Mutations in an antibody Fv modelled against a Lentzea pentapeptide repeat protein

The target was a pentapeptide repeat-containing protein from Lentzea, possibly a single domain of it: MTLRGTRFSGRADFTGTRFGSDLDCSGVRFGGRAVFRRAWFAGAASFAGTWFRGREDFVEAAFGGESSFENTRFENTRFGHRVHAG

The starting Fv, numbered sequentially along each chain, was: VH: QVQLVQSGGGVVQPRRSLRLSCAASGFTESTPQMHWVRQAPGKGLEWVAVIFLRRGRTYYADSVKGRFTVSRDNSKNTLYLQMNSLRAEDTSVYYCARVEDPFEPPEFLGFGLDTWGQGTLVTVSS VL: QPVLTQPPSASGSPGQRVTISCSGSSSYYGYTAMNWYQQLPGTAPKLLIYSNSNRPSGVPDRFSGSKSGTSASLAISGLQSEDEAVYYCAAKDIFRSNDLVFGGGTKLTVL

Predicted starting complex, target first:
Amino acid sequence: MTLRGTRFSGRADFTGTRFGSDLDCSGVRFGGRAVFRRAWFAGAASFAGTWFRGREDFVEAAFGGESSFENTRFENTRFGHRVHAG
Amino acid sequence: QVQLVQSGGGVVQPRRSLRLSCAASGFTESTPQMHWVRQAPGKGLEWVAVIFLRRGRTYYADSVKGRFTVSRDNSKNTLYLQMNSLRAEDTSVYYCARVEDPFEPPEFLGFGLDTWGQGTLVTVSS
Amino acid sequence: QPVLTQPPSASGSPGQRVTISCSGSSSYYGYTAMNWYQQLPGTAPKLLIYSNSNRPSGVPDRFSGSKSGTSASLAISGLQSEDEAVYYCAAKDIFRSNDLVFGGGTKLTVL
């Protein structure tokens, strides 16, 4: 599943969503809240270069595959100053 | 049902190489990831490396990056840890471990390490 | 790098309830799920609790887990002598993409 470069103007709610394959959210712009609470990522999950303008939520998300937050931008985040790519 | 049987440990001198093996008795294509975890004598657990089996991508702890390489041989259901440029601080029991198969919900068990090998001691001393 | 902090030791008498804490460092405000491992003397670790509060098949229900914010807790009720082990919390660091992070371990002594 690829959403690369997509813009979400409002709330995006993926609470409890099961992503059975790879998820490409690279370069996505989330204008509202982006909620991945209890989401299950069975494959790779990329948020590289993603712009979270609204508050993000990854509480209790499960990452079964590789994940990336390289160069991800957080403007209104609970994560504050600890967000960095490895 | 899945068992991980390890081999290849021993005593080596600094700056030498050693290859550890981890053979799976029930290794399937749907196994999403395998890890190496080490434990120095009298110390806690330290993550070393992961291989994501579907794409073959590998990631390493900073302490071993550039010196250790994970590889696999699907024909033998075997995972390898190649350890080069060994140092005294690499002395540890090395475990291989499997993430549970997340094939279908609700089988997602939090992606914990549900199966561990028996451990292989590597001693690096002059 | 994120750190999971556990007390180095804990103790209790048979039949009692013991809790073992695990707290994230100030930079660990985003870990999503906590797993717990039991390591009996001379053996490999064993998955005890996954996804904060769930038990794999074969783990007695006297073991329970919880998580609130960046803090997690393992509780052992009806303490037995065979529960004497080292207990590790662990979480995946989603921001470093793929590192597992282990707490320092808590050695439980049954008095």
């Amino acid at each position: 599943m690829t959403l690369r470069g997509t813009r979400f103007s409002g709330r995006a709610d993926f609470t409890g969503t099961r992503f059975g394959s790879d998820l490409d959210c690279s370069g996505v712009r989330f204008g509202g809240r982006a909620v991945f609470r209890r989401a299950w990522f069975a494959g790779a999950a990329s948020f590289a270069g993603t712009w979270f303008r609204g508050r993000e939520d990854f509480v209790e998300a499960a990452f079964g595959g590789e994940s990336s937050f390289e160069n991800t931008r957080f403007e209104n985040t609970r994560f504050g100053h600890r967000v960095h790519a490895g | 049902q899945v068992q991980l049987v390890q081999s290849g440990g021993g005593v080596v001198q600094p700056r030498r190489s050693l290859r550890l093996s981890c053979a799976a008795s029930g290794f399937t294509e749907s196994t999403p990831q395998m890890h190496w975890v080490r434990q120095a004598p009298g110390k806690g657990l330290e993550w070393v490396a992961v291989i994501f089996l579907r794409r073959g991508r590998t990631y390493y702890a900073d302490s071993v990056k550039g010196r250790f390489t994970v590889s696999r041989d699907n024909s033998k259901n075997t995972l390898y840890l190649q350890m080069n440029s060994l140092r005294a601080e690499d002395t540890s029991v090395y475990y291989c471990a499997r993430v549970e198969d997340p094939f279908e919900p609700p089988e997602f068990l939090g992606f914990g390490l549900d199966t561990w090998g028996q451990g292989t001691l590597v001693t690096v001393s002059s | 790098q994120p750190v999971l902090t556990q007390p180095p030791s804990a103790s209790g008498s048979p039949g009692q309830r013991v809790t073992i804490s695990c707290s994230g460092s100030s930079s660990y405000y985003g870990y999503t799920a906590m797993n717990w491992y039991q390591q009996l003397p001379g053996t490999a670790p064993k998955l005890l609790i996954y996804s904060n509060s769930n038990r794999p098949s074969g783990v007695p229900d006297r073991f329970s887990g919880s998580k609130s914010g960046t803090s997690a807790s393992l509780a052992i009720s009806g303490l037995q002598s065979e529960d004497e082990a080292v207990y590790y919390c662990a979480a995946k660091d989603i921001f470093r993409s793929n590192d597992l992070v282990f707490g320092g371990g808590t050695k439980l002594t049954v008095l």

All structures and changes in binding described here were predicted by computation, not measured.

The first variant, heavy-chain D101Y+L109Y, changed two CDR-H3 residues that had no stable contact with the target. It scored level with the parent sequence and was not kept. The tyrosines only grazed target W40 and A62, respectively, probably burying too little surface to matter. Elsewhere, heavy-chain R57 lost its salt bridge to target E66.

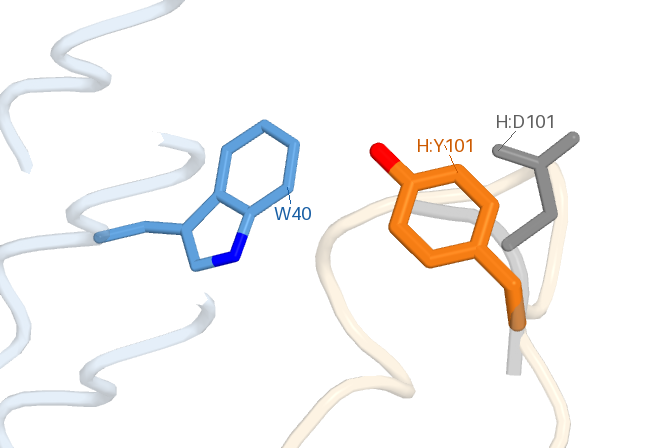
Heavy-chain D101Y beside target W40, with the old side chain in gray, the new one in orange and the target in blue. The close-ups each come from a single predicted structure, whose polar contacts are dashed; the discussion ignores those that don't recur across predictions.

Heavy-chain R57N was combined with light-chain T32V+S97V. R57 had formed a salt bridge with target E66, T32 had brushed target F58, and S97 had made no lasting contact. Predicted binding was weaker, and the complex could not be modelled reliably. Removing a positive charge beside E66 may have contributed, although the previous variant had lost that bridge without penalty.

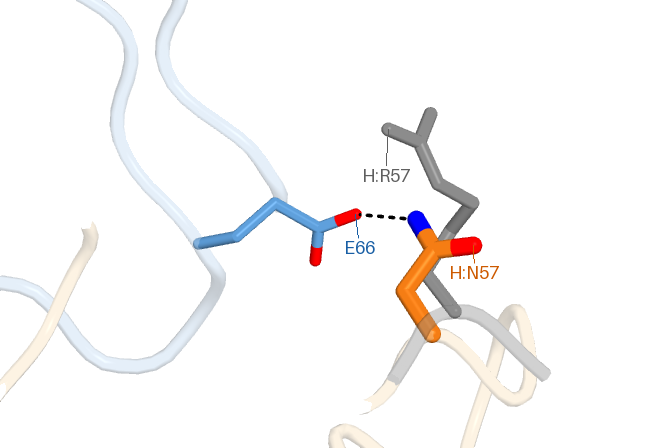
Heavy-chain R57N beside target E66.

Heavy-chain F52N and light-chain S27D replaced a CDR-H2 ring lying against target G65 and E66 and a CDR-L1 serine at the edge of target R82. This pair scored below the parent sequence, with no dependable binding geometry. Glycine leaves the backbone exposed for a flat ring to cover, which a small polar asparagine would probably do less well.

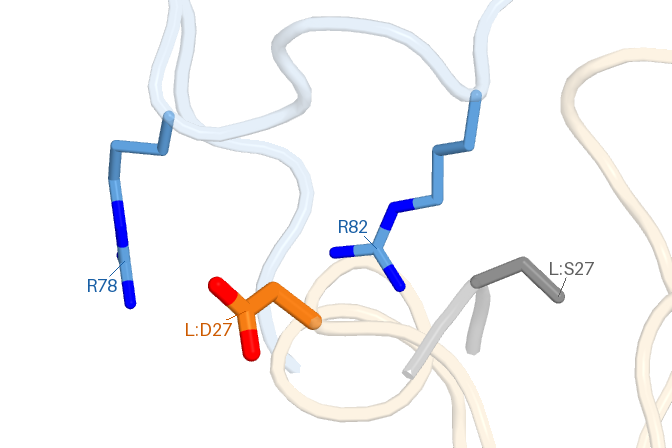
Light-chain S27D laid onto the earlier design's pose, with target R78 and R82.

Heavy-chain P106L and light-chain T32F altered residues that had only skimmed target W40 and F58, respectively. Predicted binding was essentially unchanged, and the parent sequence stayed. Neither larger side chain settled against the target, suggesting that hydrophobic bulk at these positions had little to bury.

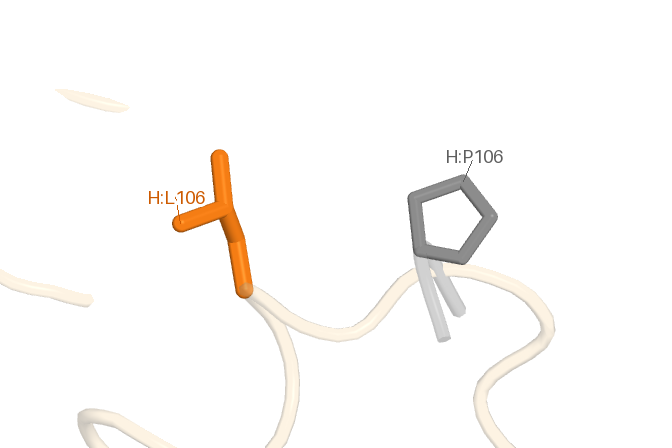
Heavy-chain P106L, with the old binder laid onto the new pose and no target residue close enough to draw.

Heavy-chain F52N+R54S was tested with light-chain S27Q. F52 had covered target G65 and E66, while R54 and S27 had lightly touched target G43 and R82. The variant scored far below the parent sequence, and its placement on the target was uncertain. Both variants containing F52N had now lost ground, pointing to a role for the ring, though both had also changed S27.

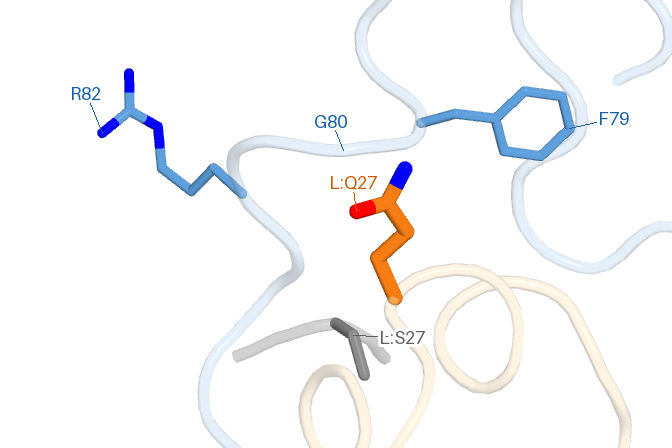
Light-chain S27Q near target F79, G80 and R82.

Heavy-chain F103E was joined to light-chain Y29I+T32D. Of the original residues, only T32 had reached the target, marginally, at F58. The mutations were predicted to leave binding about the same and were dropped. E103 came just within reach of target R18, while I29 and D32 made no persistent contact, so these sites appeared peripheral.

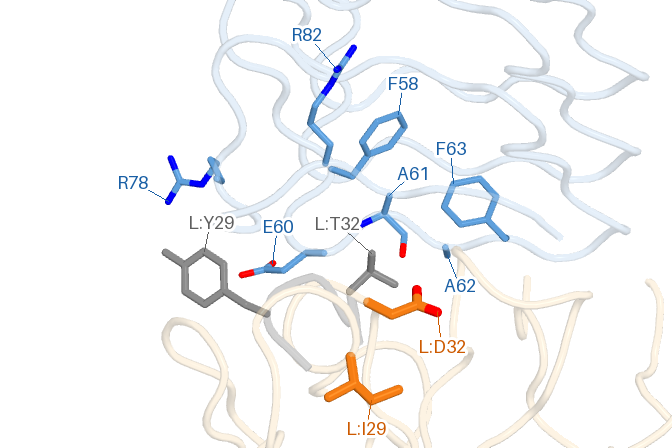
Light-chain T32D and Y29I, with target residues including F58, E60, F63 and R78.

Heavy-chain D101Y+F111M came next, with light-chain Y28W. D101 had lacked a stable contact, F111 had rested on target A62 and G64, and Y28 had grazed target R82. This variant scored above the parent sequence and replaced it. Y101 lay against target W40 and A42, M111 retained G64, and W28 met target F74, F79 and V83. Covering two hydrophobic patches with aromatic rings plausibly helped. However, D101Y had brought no gain in the first variant, so any benefit from it apparently depended on its partners.

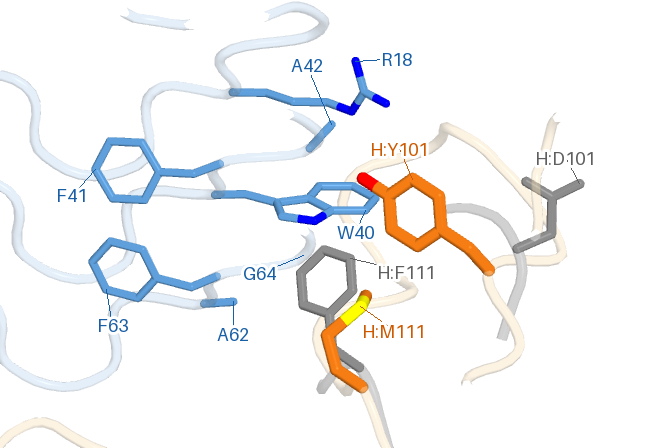
Heavy-chain F111M and D101Y, with target residues including W40, A42, A62 and G64.

In the new parent sequence, heavy-chain L109 just reached target A62 and light-chain S27 sat against target F79. Substituting heavy-chain L109V and light-chain S27L made no appreciable difference to predicted binding, and neither was retained. L27 added target V83 to its contacts, whereas the shorter V109 fell out of contact. The effects may have been small or may have cancelled.

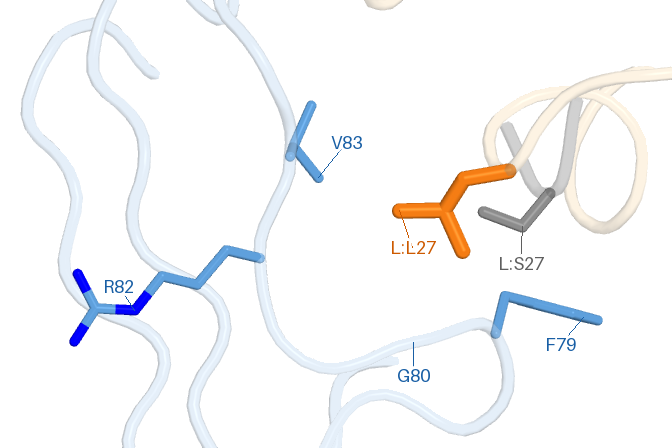
Light-chain S27L, with the old binder laid onto the new pose, near target F79, G80, R82 and V83.

Heavy-chain Y101L was paired with light-chain F95L+N98R. Y101 had contacted target W40 and A42, F95 had met target F69, and N98 had lain against target E66 while hydrogen-bonding to the S67 backbone. Predicted binding was much weaker, and no trustworthy arrangement emerged. Two aromatic contacts and a short polar side chain had been altered at once, and any of them could have accounted for the loss.

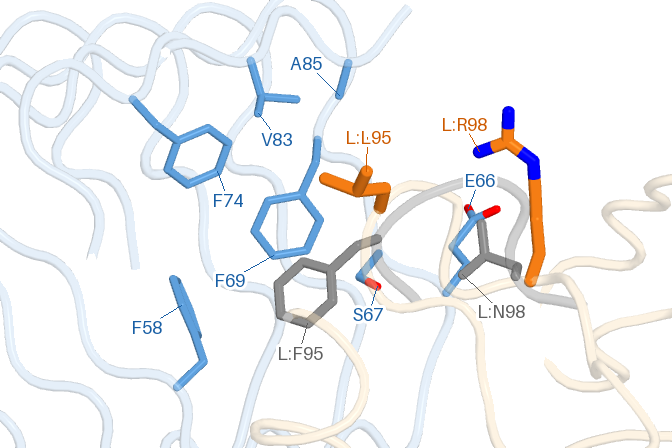
Light-chain F95L and N98R, with target residues including E66, S67, F69 and F74.

Heavy-chain F108D and light-chain K92R changed a ring resting on target W40 and a CDR-L3 lysine that by then only brushed target F63. Together they were predicted to boost binding, and the variant became the parent sequence. D108 made no stable contact, but R92 hydrogen-bonded to the backbone of target F63 and G65, as the lysine had in the starting design. Arginine offers several donors to backbone carbonyls and may have held this loop more steadily, though its effect was not isolated. Light-chain Y31 also gained contact with target R78.

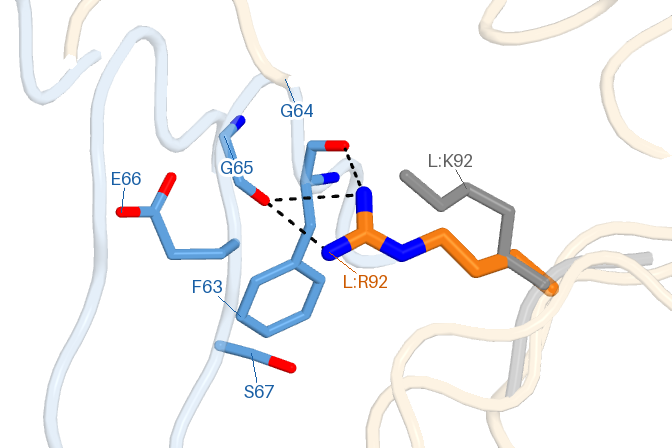
Light-chain K92R beside target F63 through S67.

Heavy-chain L109Y was then tried with light-chain D93E. L109 now lay against target W40, and D93 had no regular partner on the target. Predicted binding was stronger, and both mutations were carried forward. Y109 spread across target E60, A61 and A62, while E93 remained out of contact. The small alanines probably let the broad ring approach closely. Since L109Y had also appeared in the neutral first variant, the intervening changes may have positioned it better, or D93E may have acted indirectly.

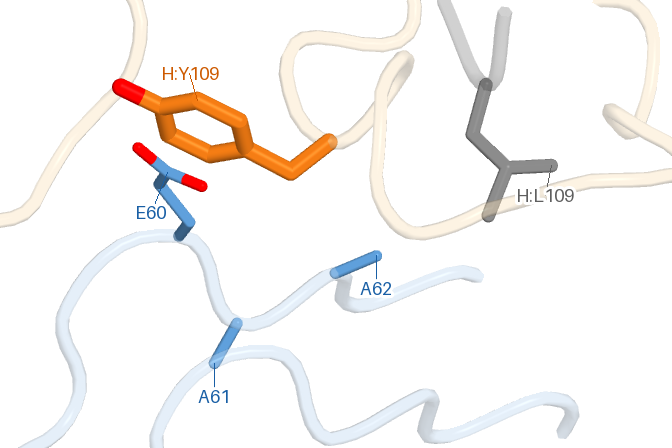
Heavy-chain L109Y, with the old binder laid onto the new pose, beside target E60, A61 and A62.

Heavy-chain P102Y and light-chain N98E replaced a proline at the margin of target W40 and an asparagine that touched target E66 and hydrogen-bonded to both the backbone and side chain of S67. The pair scored well below the parent sequence. Y102 found no partner, and E98 kept the E66 contact and backbone bond but lost the side-chain bond. Heavy-chain R55 also lost its salt bridge to E66, and CDR-H3 contacts shifted. Placing a carboxylate beside E66 was likely unfavorable, although removing the proline may also have disturbed the loop.

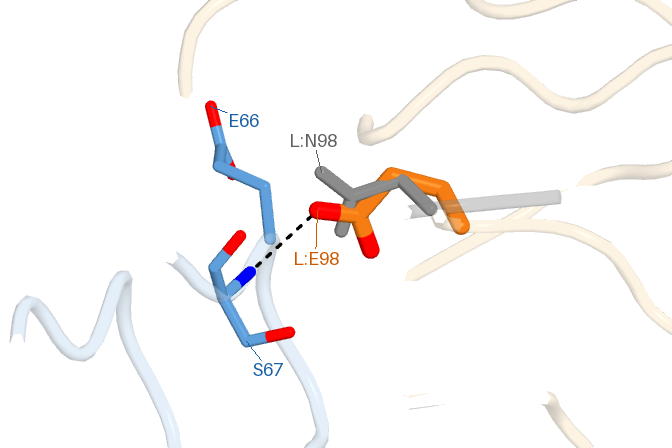
Light-chain N98E beside target E66 and S67.

Heavy-chain P105F was combined with light-chain Y31V. P105 had rested on target W40, while Y31 had hydrogen-bonded to target E56 and contacted E56 through V59, R78 and F79. These mutations were predicted to diminish binding. F105 merely grazed target R18. V31 kept F58 and F79 and gained a backbone hydrogen bond with target E60, but lost the other contacts. Valine lacks tyrosine's reach and hydroxyl, a plausible explanation alongside the lost proline contact.

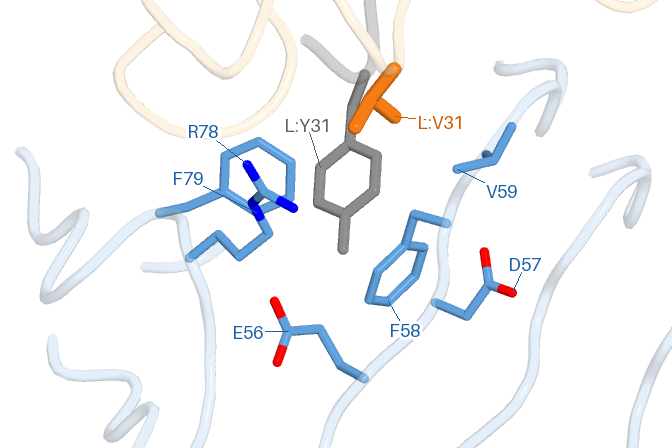
Light-chain Y31V with target E56 through V59, R78 and F79.

Heavy-chain E107Y and light-chain N98S changed a glutamate without stable target contacts and the asparagine engaged with target E66 and S67. Predicted binding fell sharply. Y107 reached target R18 and W40, but S98 lost contact altogether, and heavy-chain R57 took over the E66 salt bridge from R55. Serine was probably too short to replace the amide. All three variants altering N98 had scored far lower, implicating that position even though each carried other mutations.

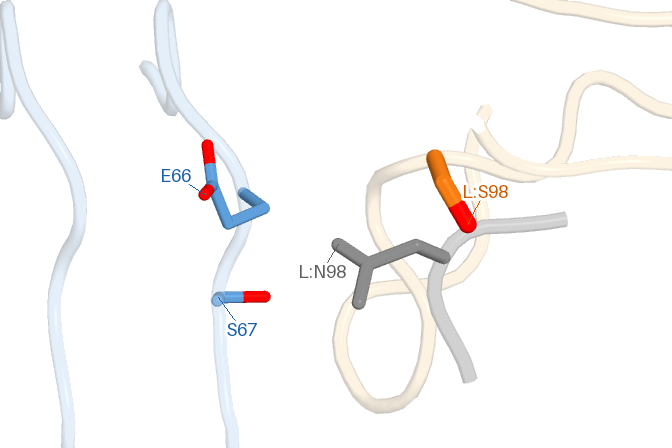
Light-chain N98S near target E66 and S67.

Heavy-chain R55H+P102N replaced an arginine that formed salt bridges with target D22 and E66 and touched A44, along with the proline bordering target W40. The variant scored about the same as the parent sequence, which was retained. H55 hydrogen-bonded to D22, heavy-chain R54 also met D22, and R57 bridged to E66, so neighbors seemed to compensate. N102 made no lasting contact. This tolerance made proline loss alone a less likely cause of the drop with P102Y and N98E.

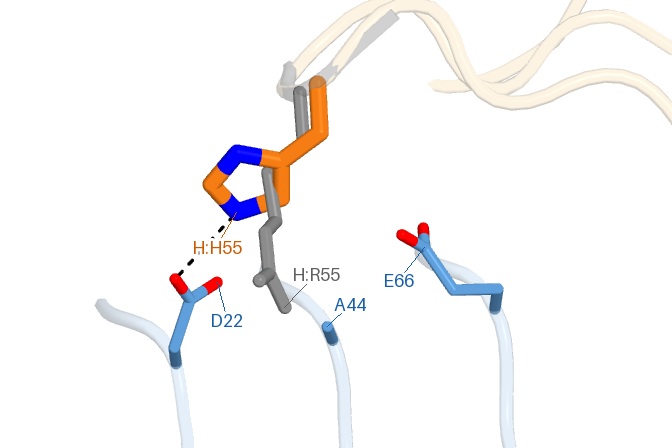
Heavy-chain R55H with target D22, A44 and E66.

The best design overall carried heavy-chain D101Y+F108D+L109Y+F111M and light-chain Y28W+K92R+D93E. It scored far above the starting Fv, and its interface was predicted with confidence.

Its sequence was: VH: QVQLVQSGGGVVQPRRSLRLSCAASGFTESTPQMHWVRQAPGKGLEWVAVIFLRRGRTYYADSVKGRFTVSRDNSKNTLYLQMNSLRAEDTSVYYCARVEYPFEPPEDYGMGLDTWGQGTLVTVSS VL: QPVLTQPPSASGSPGQRVTISCSGSSSWYGYTAMNWYQQLPGTAPKLLIYSNSNRPSGVPDRFSGSKSGTSASLAISGLQSEDEAVYYCAAREIFRSNDLVFGGGTKLTVL

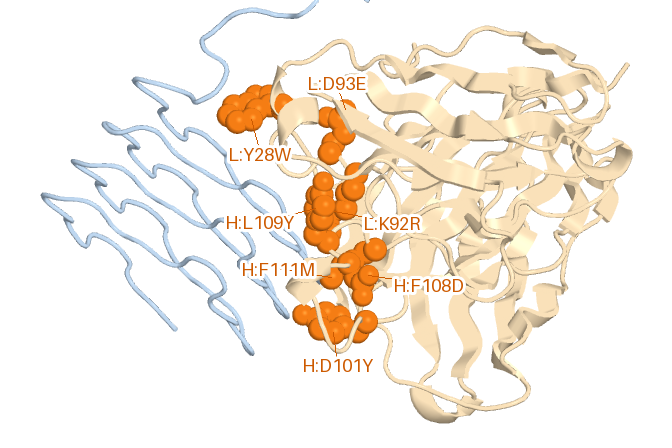
The final complex, with the target in pale blue, the binder in pale orange and side chains that differ from the start as orange spheres.

Taken together, the predictions favored hydrogen bonds to the target's F63–S67 loop, flanked by aromatic contacts, although no mutation was tested alone. Along that loop, the preferred residues were arginine at light-chain 92, a neutral amide at light-chain 98 and a ring at heavy-chain 52, supported by backbone bonds from the untested heavy-chain Q33 and light-chain I94. Around it, the model favored tyrosines at heavy-chain 101 for target W40 and A42, at heavy-chain 109 for E60–A62 and at light-chain 31 for E56–V59, with light-chain W28 and F95 meeting the target's phenylalanines. Target D22 and E66 suited basic or hydrogen-bonding partners in CDR-H2, with some freedom in which residue served.

The predictions argued against shrinking heavy-chain F52 or light-chain Y31, and against making light-chain N98 charged or shorter. Added bulk at heavy-chain 106 or light-chain 27 and 32 brought no evident gain, and new contacts at the edge did not appear to make up for disrupting the central ones.